# A nanobody against the helical face of RelE/StbE

A protein surface that mixes hydrocarbon with charge poses a chemical problem: a binder must cover nonpolar side chains without leaving polar groups buried and unpaired. The site examined here, on the mRNA interferase RelE/StbE from Bacillota, placed leucines and aromatic rings among acidic and basic residues, mostly on helices beside a strand. All structures and binding effects described here were computational predictions, not measurements.

Target sequence: MDKVYNVYWSQTALDELAGILAYPPEVKERIYLESFKRLSYTPTLTAKRIRFGKLEGYWARLGLYQVILVFEVDEDKSVIWIDGIKHKRENVYWKK

Starting nanobody sequence: EVQLVESGGGLVQAGGSLRLSCVASGIGATEKLMAWYRQPPGNERDWVATIYKERKQYADSVKGRFTVSRDNAKNTLYLQMNSLEPEDTATYYCWDVLRNIWGQGTLVTVSS

This is the structural model for those sequences.
Amino acid sequence: MDKVYNVYWSQTALDELAGILAYPPEVKERIYLESFKRLSYTPTLTAKRIRFGKLEGYWARLGLYQVILVFEVDEDKSVIWIDGIKHKRENVYWKK
Amino acid sequence: EVQLVESGGGLVQAGGSLRLSCVASGIGATEKLMAWYRQPPGNERDWVATIYKERKQYADSVKGRFTVSRDNAKNTLYLQMNSLEPEDTATYYCWDVLRNIWGQGTLVTVSS
Repeated sequence: MDKVYNVYWSQTALDELAGILAYPPEVKERIYLESFKRLSYTPTLTAKRIRFGKLEGYWARLGLYQVILVFEVDEDKSVIWIDGIKHKRENVYWKK
Repeated sequence: EVQLVESGGGLVQAGGSLRLSCVASGIGATEKLMAWYRQPPGNERDWVATIYKERKQYADSVKGRFTVSRDNAKNTLYLQMNSLEPEDTATYYCWDVLRNIWGQGTLVTVSS
């Protein structure tokens, strides 16, 4: 049975999600909801460790709609904190 | 168009209780990801609580004292604040996270 993590969004991450003005609310909701599914099981399997800068030591994983989830893992408590969300590209358009 | 209006703020003695309301105009405006934030005088905006469906999360400073809830039939988000302390003094805002729409705020003053 794979280990299950409890996933939380930080204040900073919620602010960044809200600030993705190019995405309609429905897309933001899918990103939010899917983050729990993506990170609850094997959160680092397809993730990369950030090796430099202010985010050194954090993990980055591709999420839905070309966003990158930036998170930290507490293996002892089985907890994931999503500390940021970045758009992989600046020019994503939504059609209805 | 979604608009949010907070109410229920006022002056209260330490140890008292208040219930804040956030009434949304627009269909389903409070059914999704909503949050309460507060801004103490002279300080930055602080997160208080988040609600999404049945999932509720609280800042450590208010956990056990504050409860977020909603009534979808009335398009209203609530914040029940118990055991109030002077450090809870702030302007309280509701936030539609996904639409990035804020209310105008309601002032809560807790006197010792």

Residues were numbered sequentially along each chain, not by an antibody convention. Each variant was built on, and compared with, the best design so far, called the template.

## CDR2 and the helix around target Tyr32

With K53G in place, predicted binding was about the same as for the starting design, which remained the template. Neither Lys53 in binder CDR2 nor the glycine made steady contact with the target. Binder Arg45 lost a backbone hydrogen bond to target Gln11 at no evident cost.

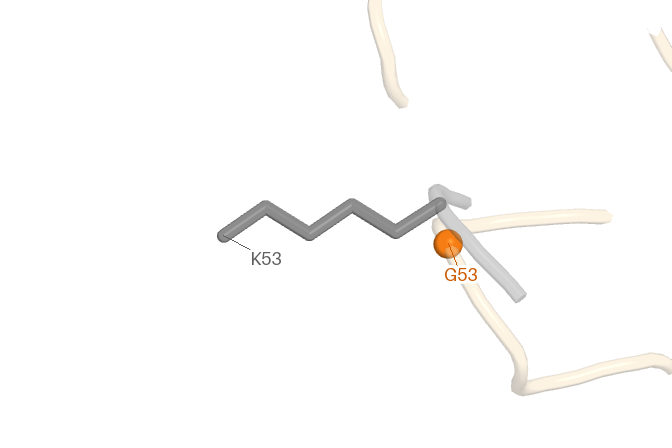
K53G is shown with the old side chain gray and the new residue orange; target residues, blue in the close-ups, are too distant to appear here. The close-ups each come from a single predicted structure, whose polar contacts are dashed; the description keeps to bonds found in a majority of the models.

With L33D and V97M introduced, predicted affinity fell sharply, and the complex could not be modelled reliably. Binder Leu33 in CDR1 had rested on target Tyr32, while binder Val97 in CDR3 had grazed target Leu14 and Ala18. Burying a carboxylate against a ring could be costly, as could crowding by methionine, but the effects were not separated.

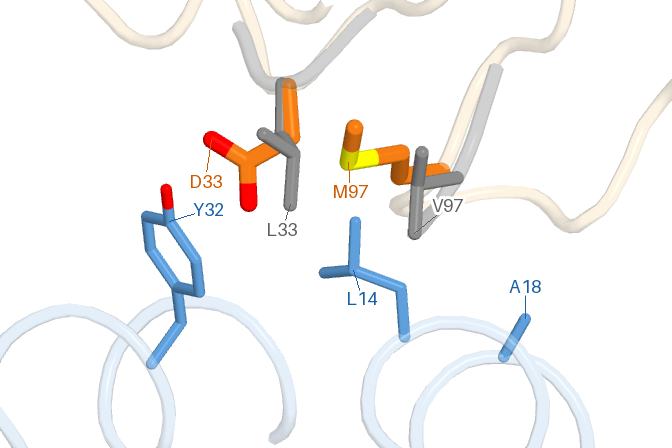
L33D and V97M are overlaid on the template's pose, with target Leu14, Ala18 and Tyr32.

Y52L was predicted to be favorable for binding and became the template. In CDR2, leucine kept the tyrosine's packing against target Glu29, Tyr32 and Leu33 but gave up its hydrogen bond to Glu29. Binder Trp47, Arg55 and Gln57 gained contacts with target Tyr8, Leu33 and Phe36, respectively. Losses included binder Lys32's salt bridge to target Glu29, Arg45's bond to target Gln11 and Trp95's contact with target Ala18. The smaller side chain may have let the surfaces settle together better.

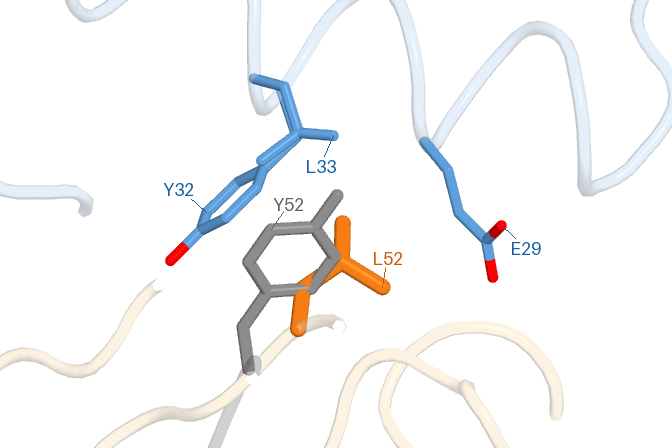
Y52L is shown with target Glu29, Tyr32 and Leu33.

## CDR1 and CDR3 near target Leu14 and Tyr32

With V97A in place, predicted binding was much weaker than for the template. Binder Val97 now lay against target Leu14, and alanine retained that contact, so the contacts alone did not explain the loss. Valine's branched side chain may have filled the space better or supported CDR3.

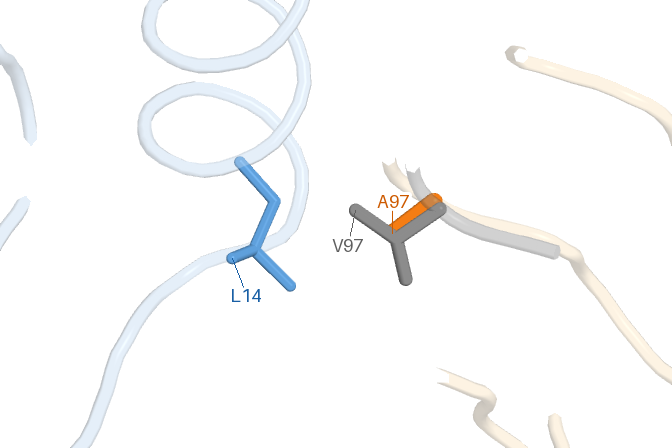
V97A is shown with target Leu14.

With L33V introduced, predicted affinity fell steeply, and no dependable binding orientation emerged. Valine is nonpolar but shorter than leucine, which suggested that binder position 33 needed reach as well as hydrophobicity to cover target Tyr32.

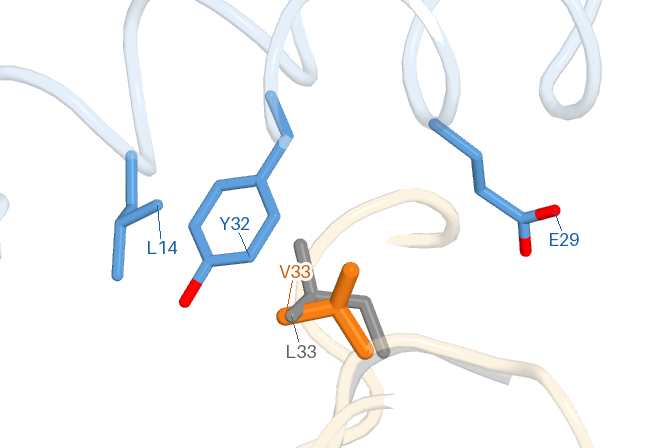
L33V is shown with target Leu14, Glu29 and Tyr32.

The pair L33A and Y58R was predicted to be highly unfavorable for binding and left the nanobody's placement uncertain. Alanine removed most of the side chain that had covered target Tyr32, while binder Tyr58 in CDR2 had only brushed target Tyr8. The loss was consistent with L33V, although the arginine might also have contributed.

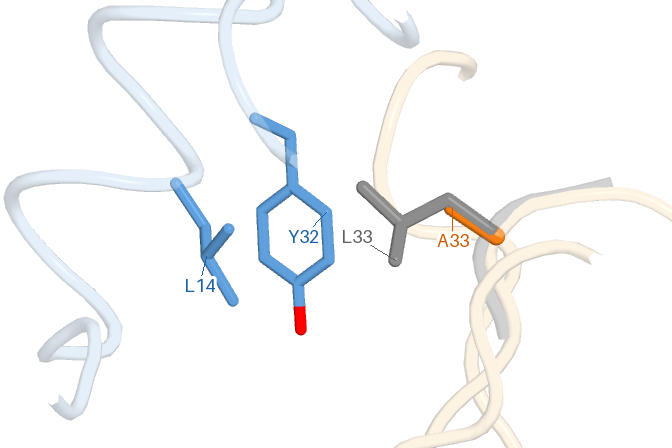
L33A is overlaid on the template's pose, with target Leu14 and Tyr32.

With Q57A and V97Y in place, predicted binding was far weaker, and the model gave no reliable complex. Binder Gln57 in CDR2 had hydrogen-bonded to the backbone of target Val7 and lain against target Tyr8 and Phe36. Alanine lacks that amide, and tyrosine may have been too bulky beside target Leu14. Either change could have been responsible.

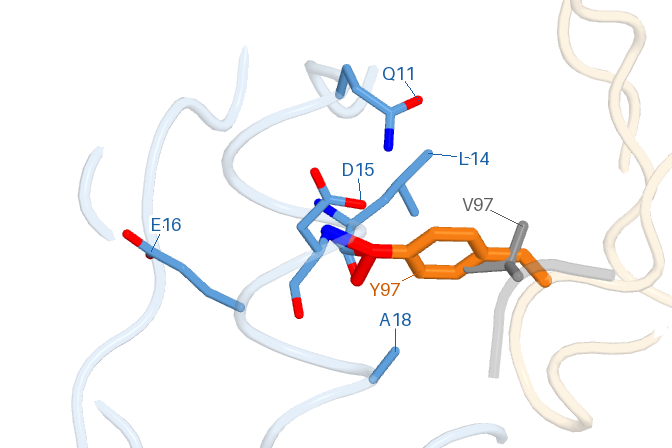
V97Y is shown with target Gln11, Leu14, Asp15, Glu16 and Ala18.

## The loops around target Glu29

With E31L and L98W introduced, predicted affinity rose, and this variant became the template. Binder Glu31 in CDR1 had lain at the fringe of target Glu29, whereas its replacement made no steady contact. In CDR3, binder Leu98 had touched target Leu17, Ala18, Pro25, Lys28 and Glu29; tryptophan concentrated on Leu17, Ala18 and Lys28. Binder Lys53 also gained a salt bridge to target Glu29. Relief of repulsion between the glutamates and packing by the broad indole were both plausible causes.

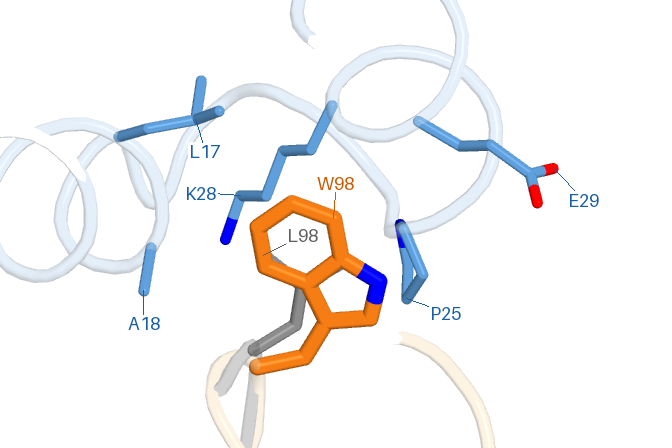
L98W is shown with target Leu17, Ala18, Pro25, Lys28 and Glu29.

The reversion L52Y was predicted to be strongly unfavorable for binding. Tyrosine restored the hydrogen bond to target Glu29 and packed against the same residues as leucine, while binder Lys53 lost its salt bridge to Glu29. Leucine was thus preferred in both backgrounds, suggesting that fit mattered more here than the hydrogen bond.

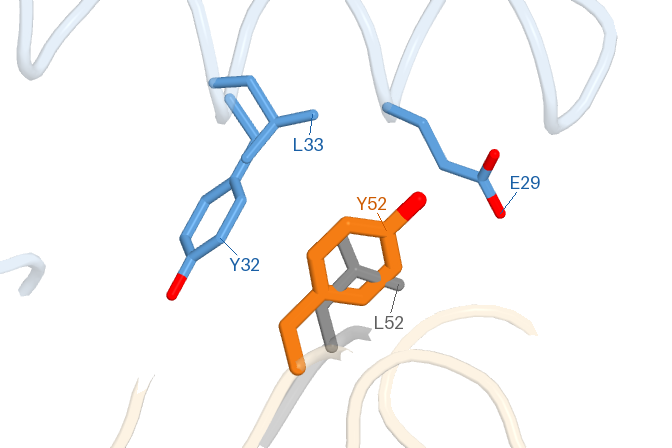
L52Y is shown with target Glu29, Tyr32 and Leu33.

## CDR2 and CDR3 near target Phe36 and Leu14

With Q57F and W95H in place, predicted binding was much weaker than for the template, and the binding mode was unresolved. Phenylalanine could not replace binder Gln57's side-chain hydrogen bond to the backbone of target Val7. Histidine offered a smaller, more polar ring where Trp95 in binder CDR3 had covered target Gln11 and Leu14. Neither change was tested alone.

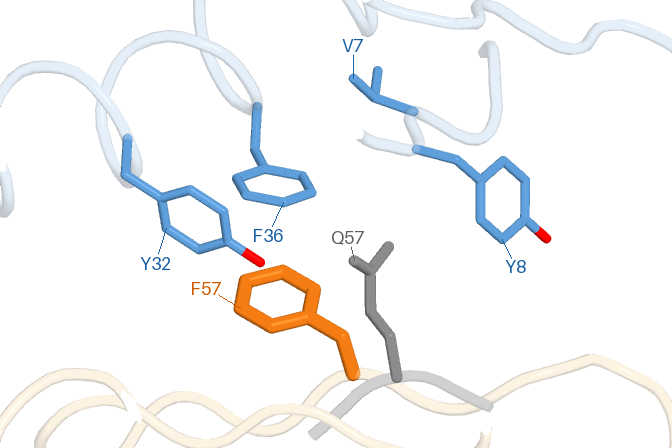
Q57F is shown with target Val7, Tyr8, Tyr32 and Phe36.

With T50L and R55F introduced, predicted affinity fell. Binder Thr50 in CDR2 had skimmed target Tyr32, whereas leucine reached target Leu14. At binder position 55, phenylalanine kept arginine's contact with target Phe36 and added target Tyr32 and Leu33. The wider nonpolar contact did not account for the decline, though the added bulk might have strained the fit.

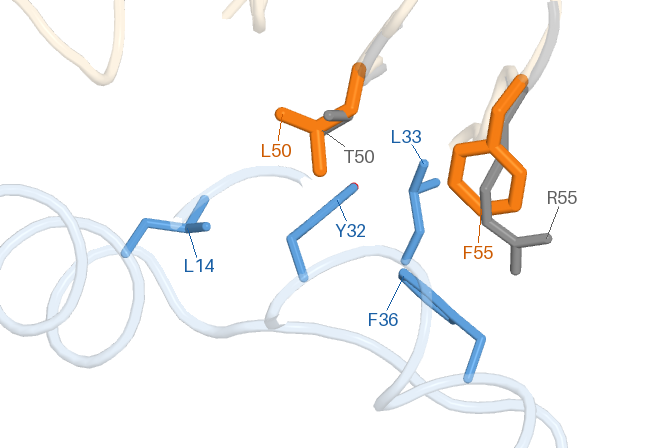
T50L and R55F are shown with target Leu14, Tyr32, Leu33 and Phe36.

K53G, applied to the current template, was predicted to be neutral for binding and was not retained. This time it removed a salt bridge to target Glu29, while binder Trp98 gained contact with target Pro25. The ion pair apparently contributed little net benefit, so its loss was unlikely to explain the L52Y result.

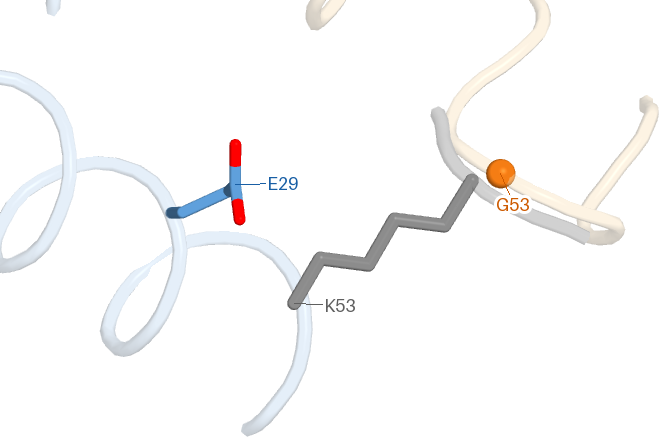
K53G is shown with target Glu29.

With T50D and R55G in place, predicted binding was far weaker, and the nanobody had no well-defined position. Aspartate put a charge where binder Thr50 had approached target Tyr32, and glycine removed the side chain that had lain against target Phe36. Both changes seemed ill suited to this aromatic patch, but their shares were unknown.

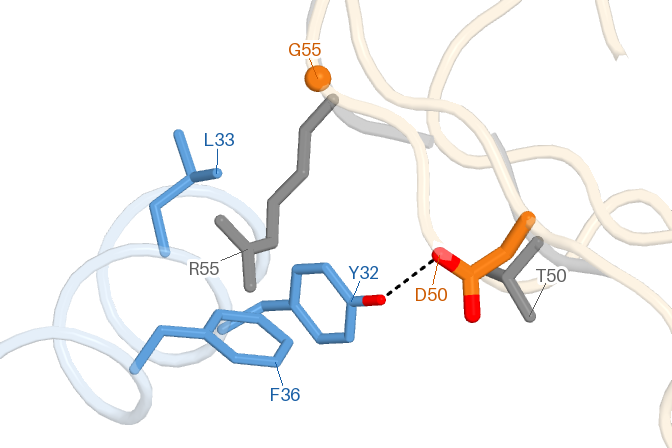
T50D and R55G are shown with target Tyr32, Leu33 and Phe36.

## CDR3 along the helices and CDR2 beside target Phe36

With V97S introduced, predicted affinity dropped markedly. Valine had packed against target Leu14, but serine only grazed Leu14 and Ala18. New contacts from binder Leu33 to target Leu14 and from binder Trp98 to target Pro25 did not compensate. Together with V97A, this suggested that the position needed valine's nonpolar volume.

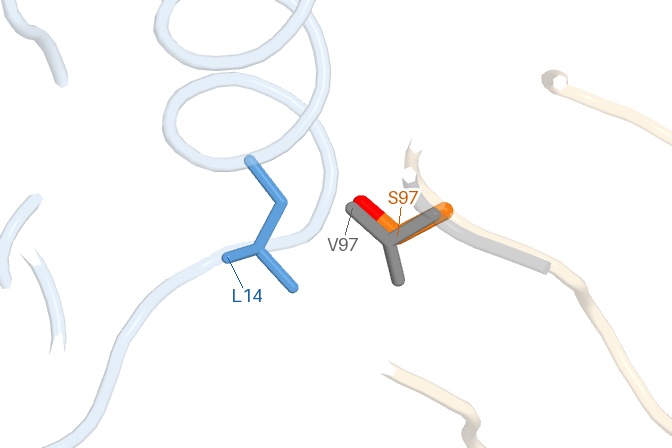
V97S is shown with target Leu14.

W98V was predicted to be very unfavorable for binding. Valine touched target Pro25 and Lys28 but lost tryptophan's contacts with Leu17 and Ala18. Binder Lys53 traded its salt bridge for packing against target Leu33, and binder Trp102 left target Gln11. Position 98 probably needed enough length to reach target Leu17 and Ala18, as both leucine and tryptophan had.

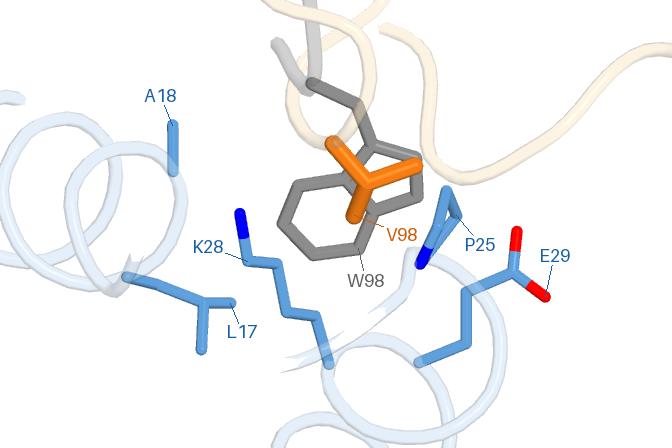
W98V is shown with target Leu17, Ala18, Pro25, Lys28 and Glu29.

With R55Y and W95P in place, predicted binding was much weaker, and no trustworthy complex was obtained. Tyrosine replaced the flexible binder arginine beside target Phe36. Proline removed the indole that had covered target Gln11 and Leu14 and could also have distorted the CDR3 backbone, but the cause was not isolated.

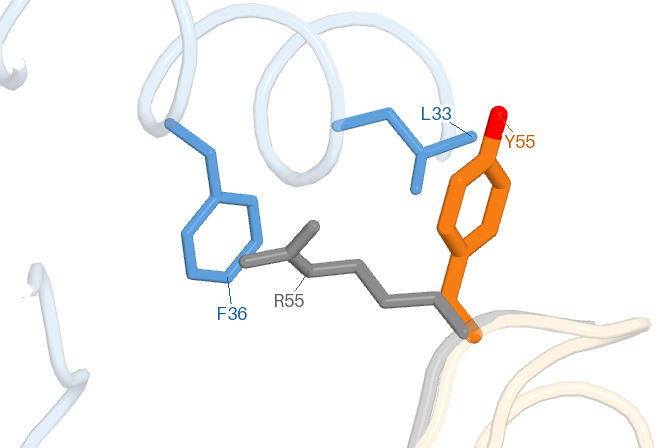
R55Y is overlaid on the template's pose, with target Leu33 and Phe36.

With R55L and N100K introduced, predicted affinity rose, and the changes were kept. Binder Leu55 preserved the contact with target Phe36 without arginine's charge. In CDR3, binder Asn100 had brushed target Asp15, whereas lysine lay against target Ala18; binder Trp98 also gained target Pro25. Better nonpolar packing at either position could have explained the gain, since the lysine formed no salt bridge.

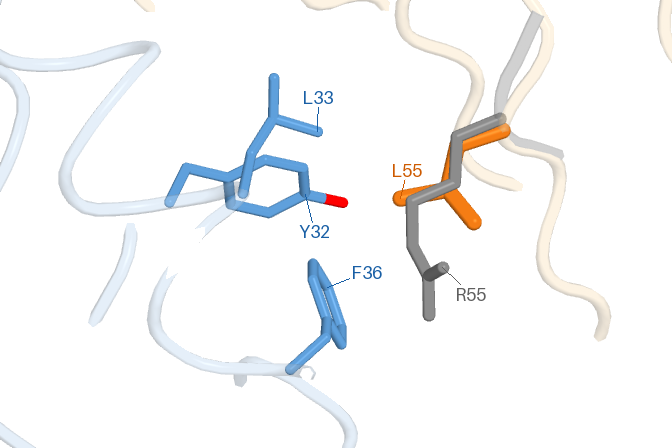
R55L is shown with target Tyr32, Leu33 and Phe36.

## The assembled interface

This last variant was the best overall, carrying E31L, Y52L, R55L, L98W and N100K. It was predicted to bind far better than the starting design, and its interface was modelled with confidence.

Final nanobody sequence: EVQLVESGGGLVQAGGSLRLSCVASGIGATLKLMAWYRQPPGNERDWVATILKELKQYADSVKGRFTVSRDNAKNTLYLQMNSLEPEDTATYYCWDVWRKIWGQGTLVTVSS

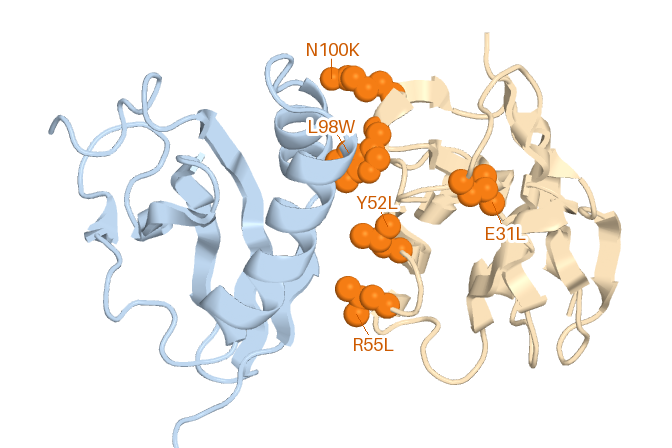
The final complex is shown with the target pale blue, the binder pale orange and the changed side chains as orange spheres.

## What the target wants from a binder

The predictions favored closely fitted nonpolar side chains along the target helices. Single changes supported binder Leu33 against target Tyr32, binder Leu52 against target Glu29, Tyr32 and Leu33, binder Val97 against target Leu14, and a large residue such as binder Trp98 reaching target Leu17 and Ala18.

Evidence from paired changes was less direct. It favored keeping binder Gln57's amide on the backbone of target Val7 and binder Trp95's ring over target Gln11 and Leu14. Binder Leu55 beside target Phe36 and Lys100 beside target Ala18 were favored together.

The predictions argued against shortening binder residues 33, 97 or 98 and against tyrosine at 52. More tentatively, they disfavored aspartate near target Tyr32 and an aromatic ring at binder position 55. Polar bonds to target Glu29 appeared dispensable, and additional contacts did not by themselves improve predicted binding.